The target was an ArsR family transcriptional regulator from Pseudomonadota, one of a group of bacterial DNA-binding proteins. The site addressed by an 85-residue minibinder was a mostly helical surface, bordered by strands and loops.

Target sequence: MDIKQAVPALGALAHASRLAIFRHLVELGPEGAFPGELIEKFELPAATLSFHLKNLAHAGLIEGEQQGRYIRYRANFQQMQGLVDYLTQHCCGGDRSKCFGK

Starting binder sequence: GNRERIRRRLLAIGEEYLKALEKLAKEDPSEEVIEARDLTRSFVERFRRGIRLPREAAEFIMELLEYEYPRDEAEQYKELIREQI

A model of the two together, with the target as the first chain:
């Protein structure tokens, strides 16, 4: 992951509802959830959920899989890990012990 | 006919999208939410009148439909939208 991928990902997460949705999908793991389950859990209008899912997907943070007539969404764990790695790489000049004591 | 029924339903969906995004824009007036509201407003106003849809507004609504509706149902709506671009 580079800065051109990292900035959109951070921007997508910089919204309370999108962060909460993403965190929930991360907790669910590879199984993910259908939109109806997310609407019920977060008590959002369907249009609002669709807008948030679109923004998360465009940022590469979630992905959809067609299951029958509906799409199941899950967190993109490789992109999530890539963002974390990007933010922390080369930490402390390549010596993490300088900043993370003990 | 069937085409007219699908058209009326799509207009109703667009009006509900506009209502939800107008509410979201009041709560979160970020640039992205304001743009989404404005694209949706443009879609609803033009689709109701049967006049040319700006491609940007049409594409935005077609994409939102994919996040809410089954593929076969969404495709019916998207076909009507494409005819009016």
């Amino acid at each position: 992951m580079d800065i051109k991928q990292a900035v959109p990902a951070l921007g997508a997460l910089a919204h309370a509802s999108r962060l909460a949705i993403f965190r929930h999908l991360v907790e669910l793991g590879p199984e993910g959830a259908f939109p109806g389950e997310l609407i019920e859990k977060f008590e959002l209008p369907a249009a609002t959920l669709s807008f948030h899912l679109k923004n998360l997907a465009h940022a590469g943070l979630i992905e959809g899989e067609q299951q029958g007539r509906y799409i199941r969404y899950r967190a993109n764990f490789q992109q999530m890990q890539g963002l974390v790695d990007y933010l922390t790489q080369h930490c402390c000049g390549g010596d993490r012990s300088k900043c993370f004591g003990k | 006919g069937n085409r007219e029924r699908i058209r009326r339903r799509l207009l109703a969906i667009g009006e509900e999208y506009l209502k939800a995004l107008e509410k979201l824009a009041k709560e979160d007036p970020s640039e992205e939410v304001i743009e989404a509201r404005d694209l949706t407003r443009s879609f609803v106003e033009r689709f109701r009148r049967g006049i040319r849809l700006p491609r940007e507004a049409a594409e935005f609504i077609m994409e939102l439909l994919e996040y809410e509706y089954p593929r076969d149902e969404a495709e019916q709506y998207k076909e009507l939208i494409r005819e009016q671009i």

In the starting model, the binder's first three helices gathered around the target's Phe51, with helix 3 also running past Ser50 and Lys54. The following loop and the start of helix 4 met the target's Gln66, Arg69 and Tyr70. Every structure and binding effect described here was computed, not measured. Each mutant carried one replacement and was compared with the incumbent, the best design up to that point.

The first mutant changed Tyr67 to Glu in binder helix 3, where the tyrosine lay against the target's Ser50, Leu53, Lys54, Ala57 and Tyr73. Predicted binding worsened. Glutamate kept these neighbours except Ala57, and binder Glu63 gained a salt bridge to target Lys54, while binder Arg71 lost its hydrogen bond to target Gln66. A charged group was probably a poor match for this largely nonpolar patch.

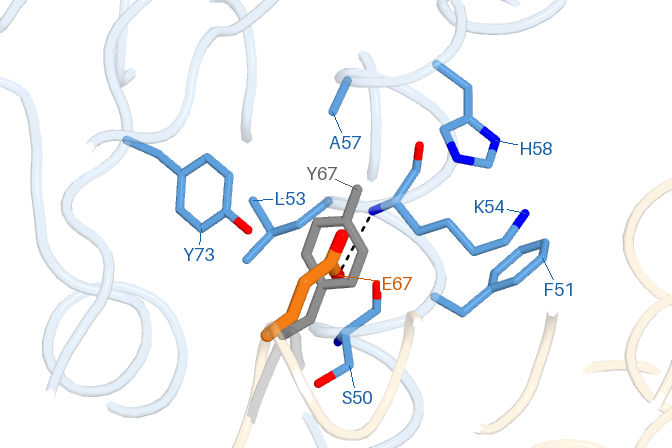
Tyr67 to Glu near target Leu53, Lys54, Ala57 and Tyr73, with the old side chain in gray, the new one in orange and target residues in blue. These views use one predicted model apiece and draw its polar contacts as dashes; the text goes by what most predictions agree on, which may be fewer bonds.

Glu32 to Pro replaced a helix 2 residue that formed a salt bridge with the target's Arg18. The interaction was predicted to be essentially unaffected, and the incumbent stayed. Proline gave up the bridge and only grazed target Phe51, which suggested that the charge pair contributed little.

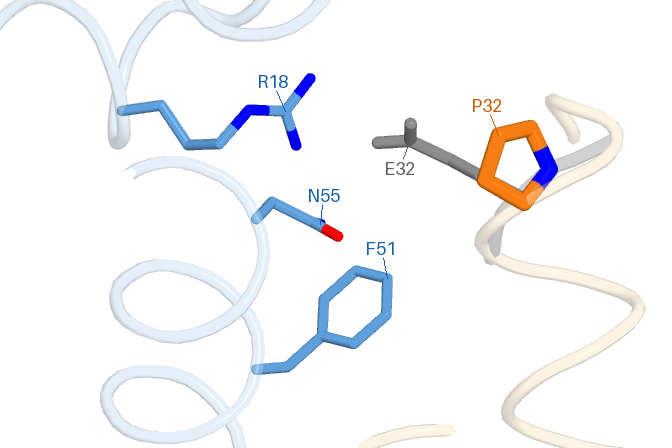
Glu32 to Pro, with target Arg18, Phe51 and Asn55.

Leu64 to Tyr altered a helix 3 side chain nestled among the target's Ser50, Phe51 and Lys54. Modelling suggested that the binder lost a great deal of affinity. The mutant could not be placed reliably on the target, so its contacts were unknown. The longer, rigid ring may not have fitted the space that leucine filled.

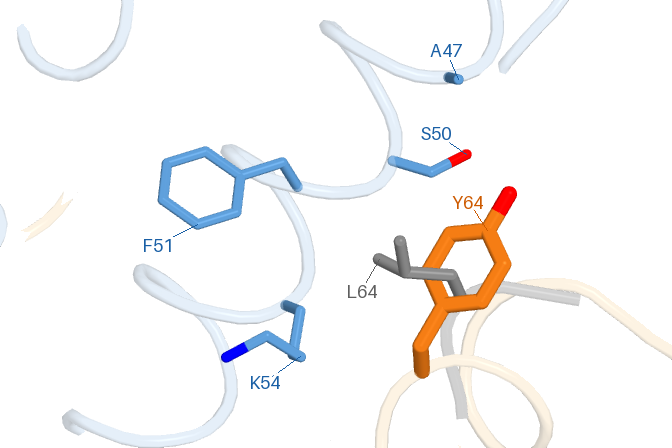
Leu64 to Tyr, with target Ala47, Ser50, Phe51 and Lys54.

In helix 4, Asp72 to Glu lengthened a side chain that was salt-bridged to the target's Arg69. On predicted binding, mutant and incumbent tied, and aspartate was kept. The glutamate found no lasting partner on the target, so this bridge too appeared dispensable.

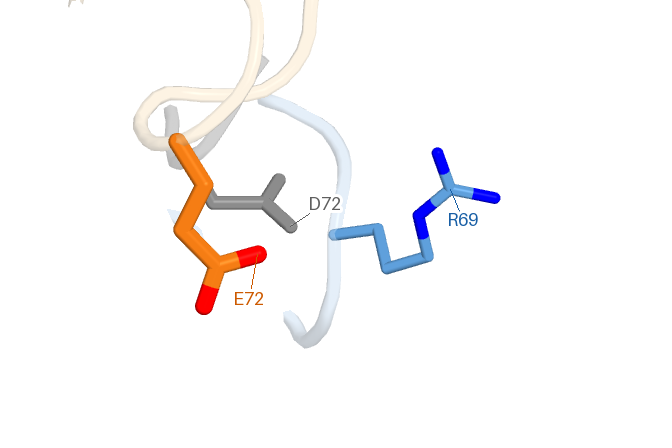
Asp72 to Glu beside target Arg69.

Glu63 to Tyr changed a helix 3 residue that rested against the target's Lys54 and His58 and hydrogen-bonded to the histidine. Computed binding deteriorated. No dependable model of the complex emerged, but an acidic side chain plausibly suited the neighbouring lysine and histidine better than a bulky ring did.

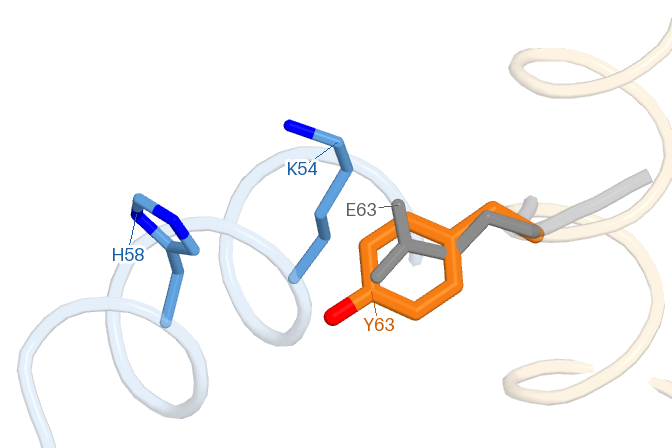
Glu63 to Tyr, with target Lys54 and His58.

Pro70 to Val fell in the binder loop after helix 3, where proline touched the target's Arg69 and Tyr70. Predicted binding held, and the replacement was not carried forward. Valine kept both contacts and added target Gln66. Backbone hydrogen bonds appeared from binder Tyr67 to target Tyr73 and from binder Arg71 to target Gln66, but Arg71 lost its earlier contacts with that glutamine, and binder Glu68 left target Ala46. The gains and losses may have cancelled.

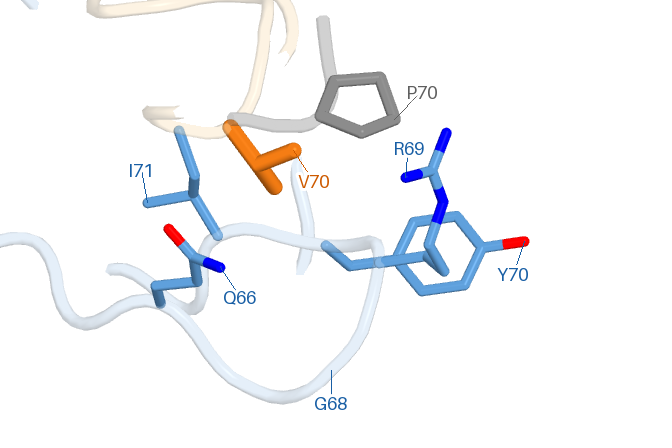
Pro70 to Val, with target Gln66, Arg69 and Tyr70.

Tyr67 to Trp enlarged the binder ring that faced the target's Ser50, Leu53, Lys54, Ala57 and Tyr73. The models disfavoured this mutant's interaction with the target. Tryptophan made a backbone hydrogen bond to target Tyr73 but lost Ser50, and the hydrogen bond from binder Arg71 to target Gln66 disappeared. The extra bulk probably kept helix 3 from seating as well.

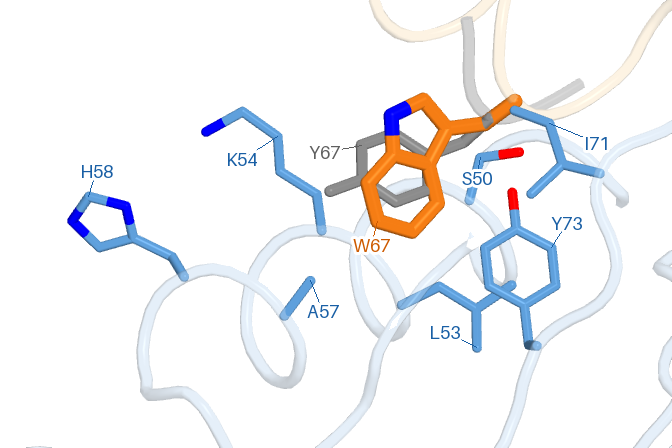
Tyr67 to Trp, with target Ser50, Leu53, Lys54, Ala57 and Tyr73.

In helix 2, Ala36 to Met replaced a methyl group in direct contact with the target's Phe51. The calculations indicated a large loss of affinity. They yielded no trustworthy bound arrangement, and the likeliest reading was that methionine claimed room needed by the target's ring.

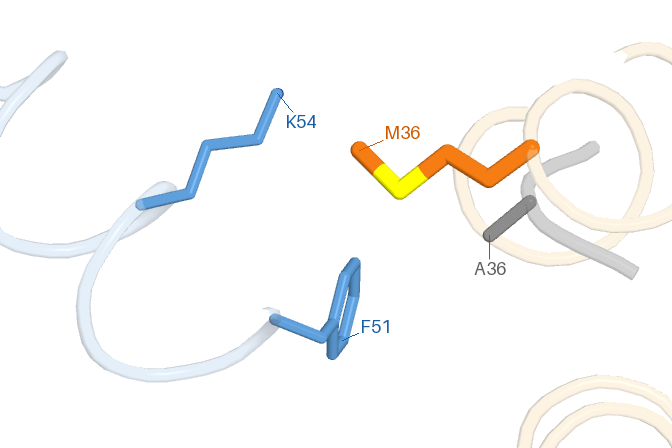
Ala36 to Met, with target Phe51 and Lys54.

Glu73 to Asp shortened a helix 4 residue that only brushed the target's Arg69. The predicted binding comparison was a draw, leaving the incumbent in place. Binder Asp73 formed a salt bridge with that arginine while binder Asp72 lost its own, so one acid seemed simply to stand in for the other.

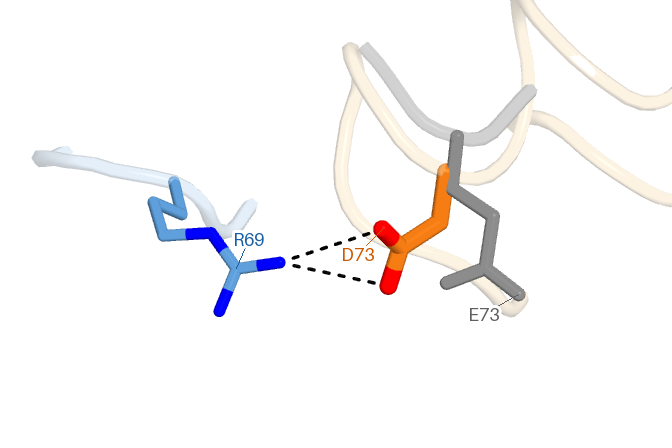
Glu73 to Asp beside target Arg69.

Ala20 to Arg changed a helix 1 residue in glancing contact with the target's Pro45, Ala47 and Thr48. Modelled binding deteriorated sharply. The complex was too uncertain for new contacts to be read from it. Helix 1 probably passed too close to the target here to admit a long, charged side chain.

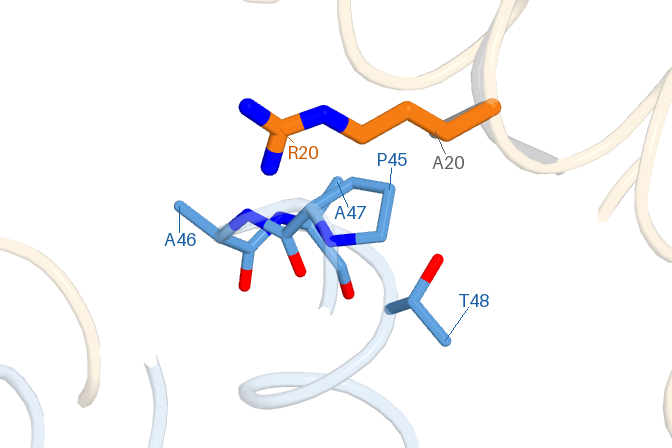
Ala20 to Arg, with the mutant laid onto the incumbent's pose beside target Pro45, Ala46, Ala47 and Thr48.

Tyr67 to Ile put a branched aliphatic side chain where the binder's ring had met the target's Ser50, Leu53, Lys54, Ala57 and Tyr73. Predicted binding improved, and this mutant became the incumbent. Isoleucine kept all but Ala57 and made a backbone hydrogen bond to target Tyr73. Contacts shifted elsewhere too: binder Ala20 settled against target Ala47, binder Glu63 traded its hydrogen bond with target His58 for a salt bridge to Lys54, and binder Val33 left target Phe51. Taken with the glutamate and tryptophan results, this suggested that the patch preferred a compact, nonpolar residue.

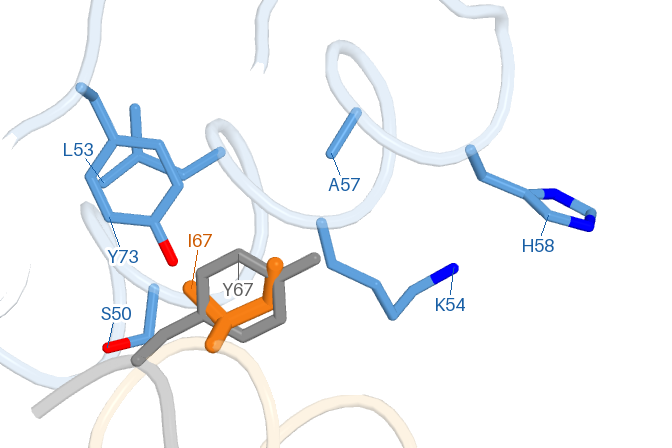
Tyr67 to Ile, with target Ser50, Leu53, Lys54, Ala57 and Tyr73.

With Ile67 in place, Glu68 to Ile changed the next residue of helix 3, which now only skimmed the target's Ala46, Ser50 and Ile71. The predictions favoured the mutant's interaction, and both isoleucines were carried forward. Ile68 sat against target Ser50. Binder Ala20 moved from target Ala47 to Pro45, and binder Val33 and Glu63 recovered their lost contacts, although the backbone hydrogen bonds from binder Ile67 and Arg71 to the target disappeared. A nonpolar side chain was probably easier to bury here than a carboxylate, which must shed bound water.

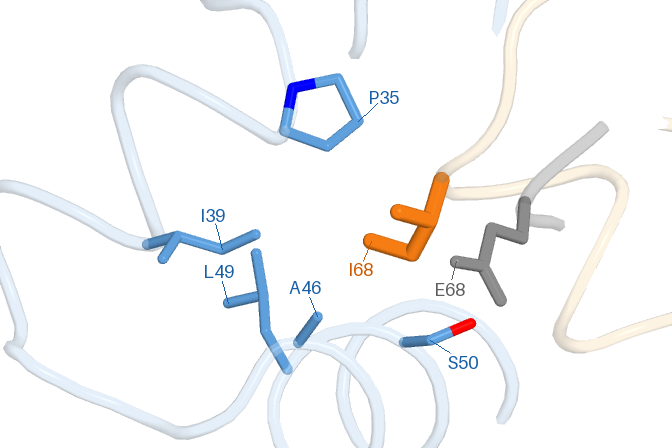
Glu68 to Ile, with target Pro35, Ile39, Ala46, Leu49 and Ser50.

In helix 1, Leu24 to Lys replaced a residue lying against the target's Thr48 and Phe51. Modelling pointed to a steep fall in affinity. Lysine hydrogen-bonded to target His15 but gave up both of leucine's contacts. The polar bond apparently could not make up for lost nonpolar packing beside Phe51.

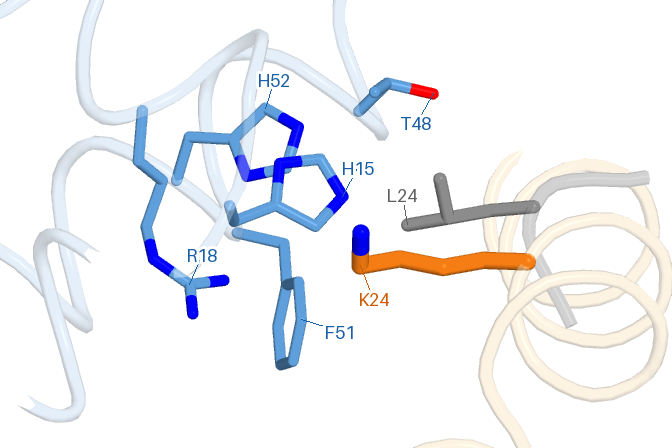
Leu24 to Lys, with target His15, Thr48 and Phe51.

Leu24 to Phe placed an aromatic ring at the same contact with the target's Thr48 and Phe51. Predicted binding came out level with the incumbent, so leucine remained. Phenylalanine kept both partners and reached target His15 and His52, while target Phe51 lost binder Leu21 and gained binder Glu32. Staying nonpolar seemed to matter more here than touching additional residues.

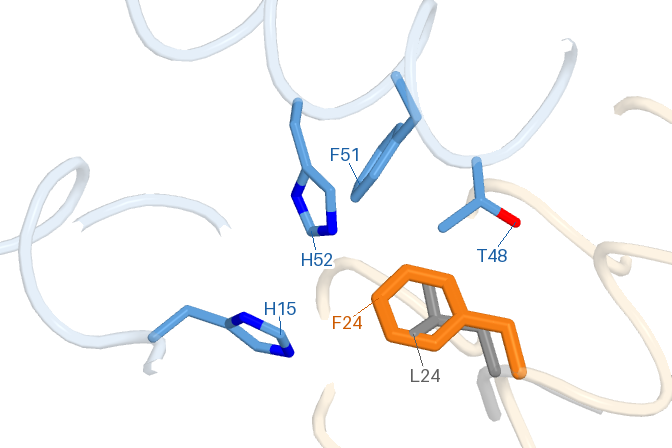
Leu24 to Phe, with target His15, Thr48, Phe51 and His52.

Ile67 to Tyr restored the binder's original residue, now next to Ile68, where isoleucine had contacted the target's Ser50, Leu53, Lys54 and Tyr73. Computed binding declined, and Ile67 stayed. Tyrosine regained target Ala57 and made a backbone hydrogen bond to Tyr73, and binder Ile68 reached target Leu49. However, binder Ala20, Leu24 and Asp28 lost contacts with target Pro45, Thr48 and His15, respectively. The larger ring may have tilted the binder, loosening the other side of the interface.

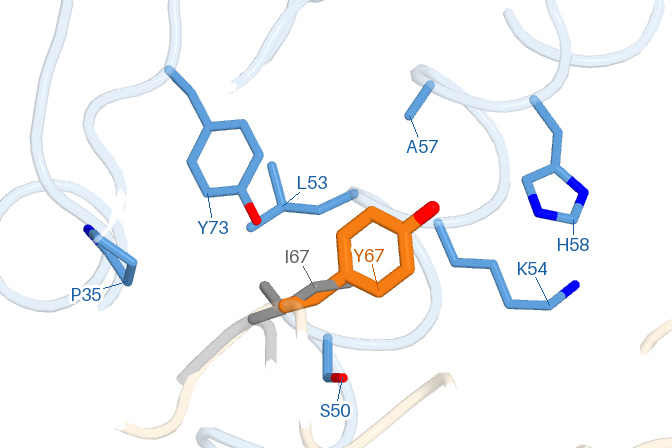
Ile67 to Tyr, with target Ser50, Leu53, Lys54, Ala57 and Tyr73.

Tyr69 to Glu changed a binder loop residue that made only faint contact with the target's Arg69 and Tyr70. Binding was predicted to improve, and the mutant became the incumbent. Glutamate was just as marginal a contact, but neighbouring Ile68 now also lay against the target's Pro35, Ile39 and Ala46. The new residue's own contacts did not explain the gain. It may have let the end of helix 3 settle closer, or its charge may have complemented target Arg69 from a distance.

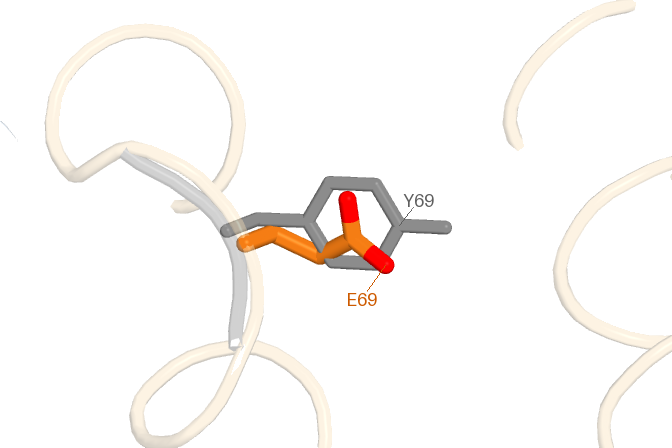
Tyr69 to Glu, with no target residue near enough to be drawn.

The best design overall combined Tyr67 to Ile, Glu68 to Ile and Tyr69 to Glu. Its predicted binding was far better than that of the start, and its interface was modelled with confidence.

Final binder sequence: GNRERIRRRLLAIGEEYLKALEKLAKEDPSEEVIEARDLTRSFVERFRRGIRLPREAAEFIMELLEIIEPRDEAEQYKELIREQI

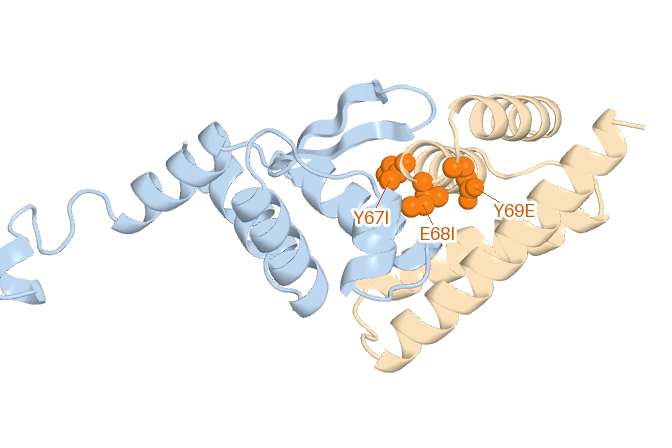
The whole final complex, with the target in pale blue, the binder in pale orange and the side chains that differ from the start as orange spheres.

The predictions favoured a binder that wrapped the target's Phe51 in a close-fitting nonpolar pocket, built here from Leu21, Leu24, Val33, Ala36, Phe60 and Leu64. Binder position 24 accepted leucine or phenylalanine, while positions 20 and 36 did best as small alanines and position 64 as leucine. At the end of helix 3, compact hydrophobic residues were preferred, with Ile67 facing target Leu53 and Tyr73, and Ile68 facing target Pro35, Ile39, Ala46 and Ser50. Glutamate was favoured over tyrosine at binder positions 63 and 69, whereas positions 32, 70, 72 and 73 each tolerated the one replacement tried.

The changes to avoid, according to the models, were added bulk at binder positions 20, 36 and 64, a lysine at 24, and an acid or a large ring at 67. A snug nonpolar fit appeared to matter more to this target than any single salt bridge at the rim.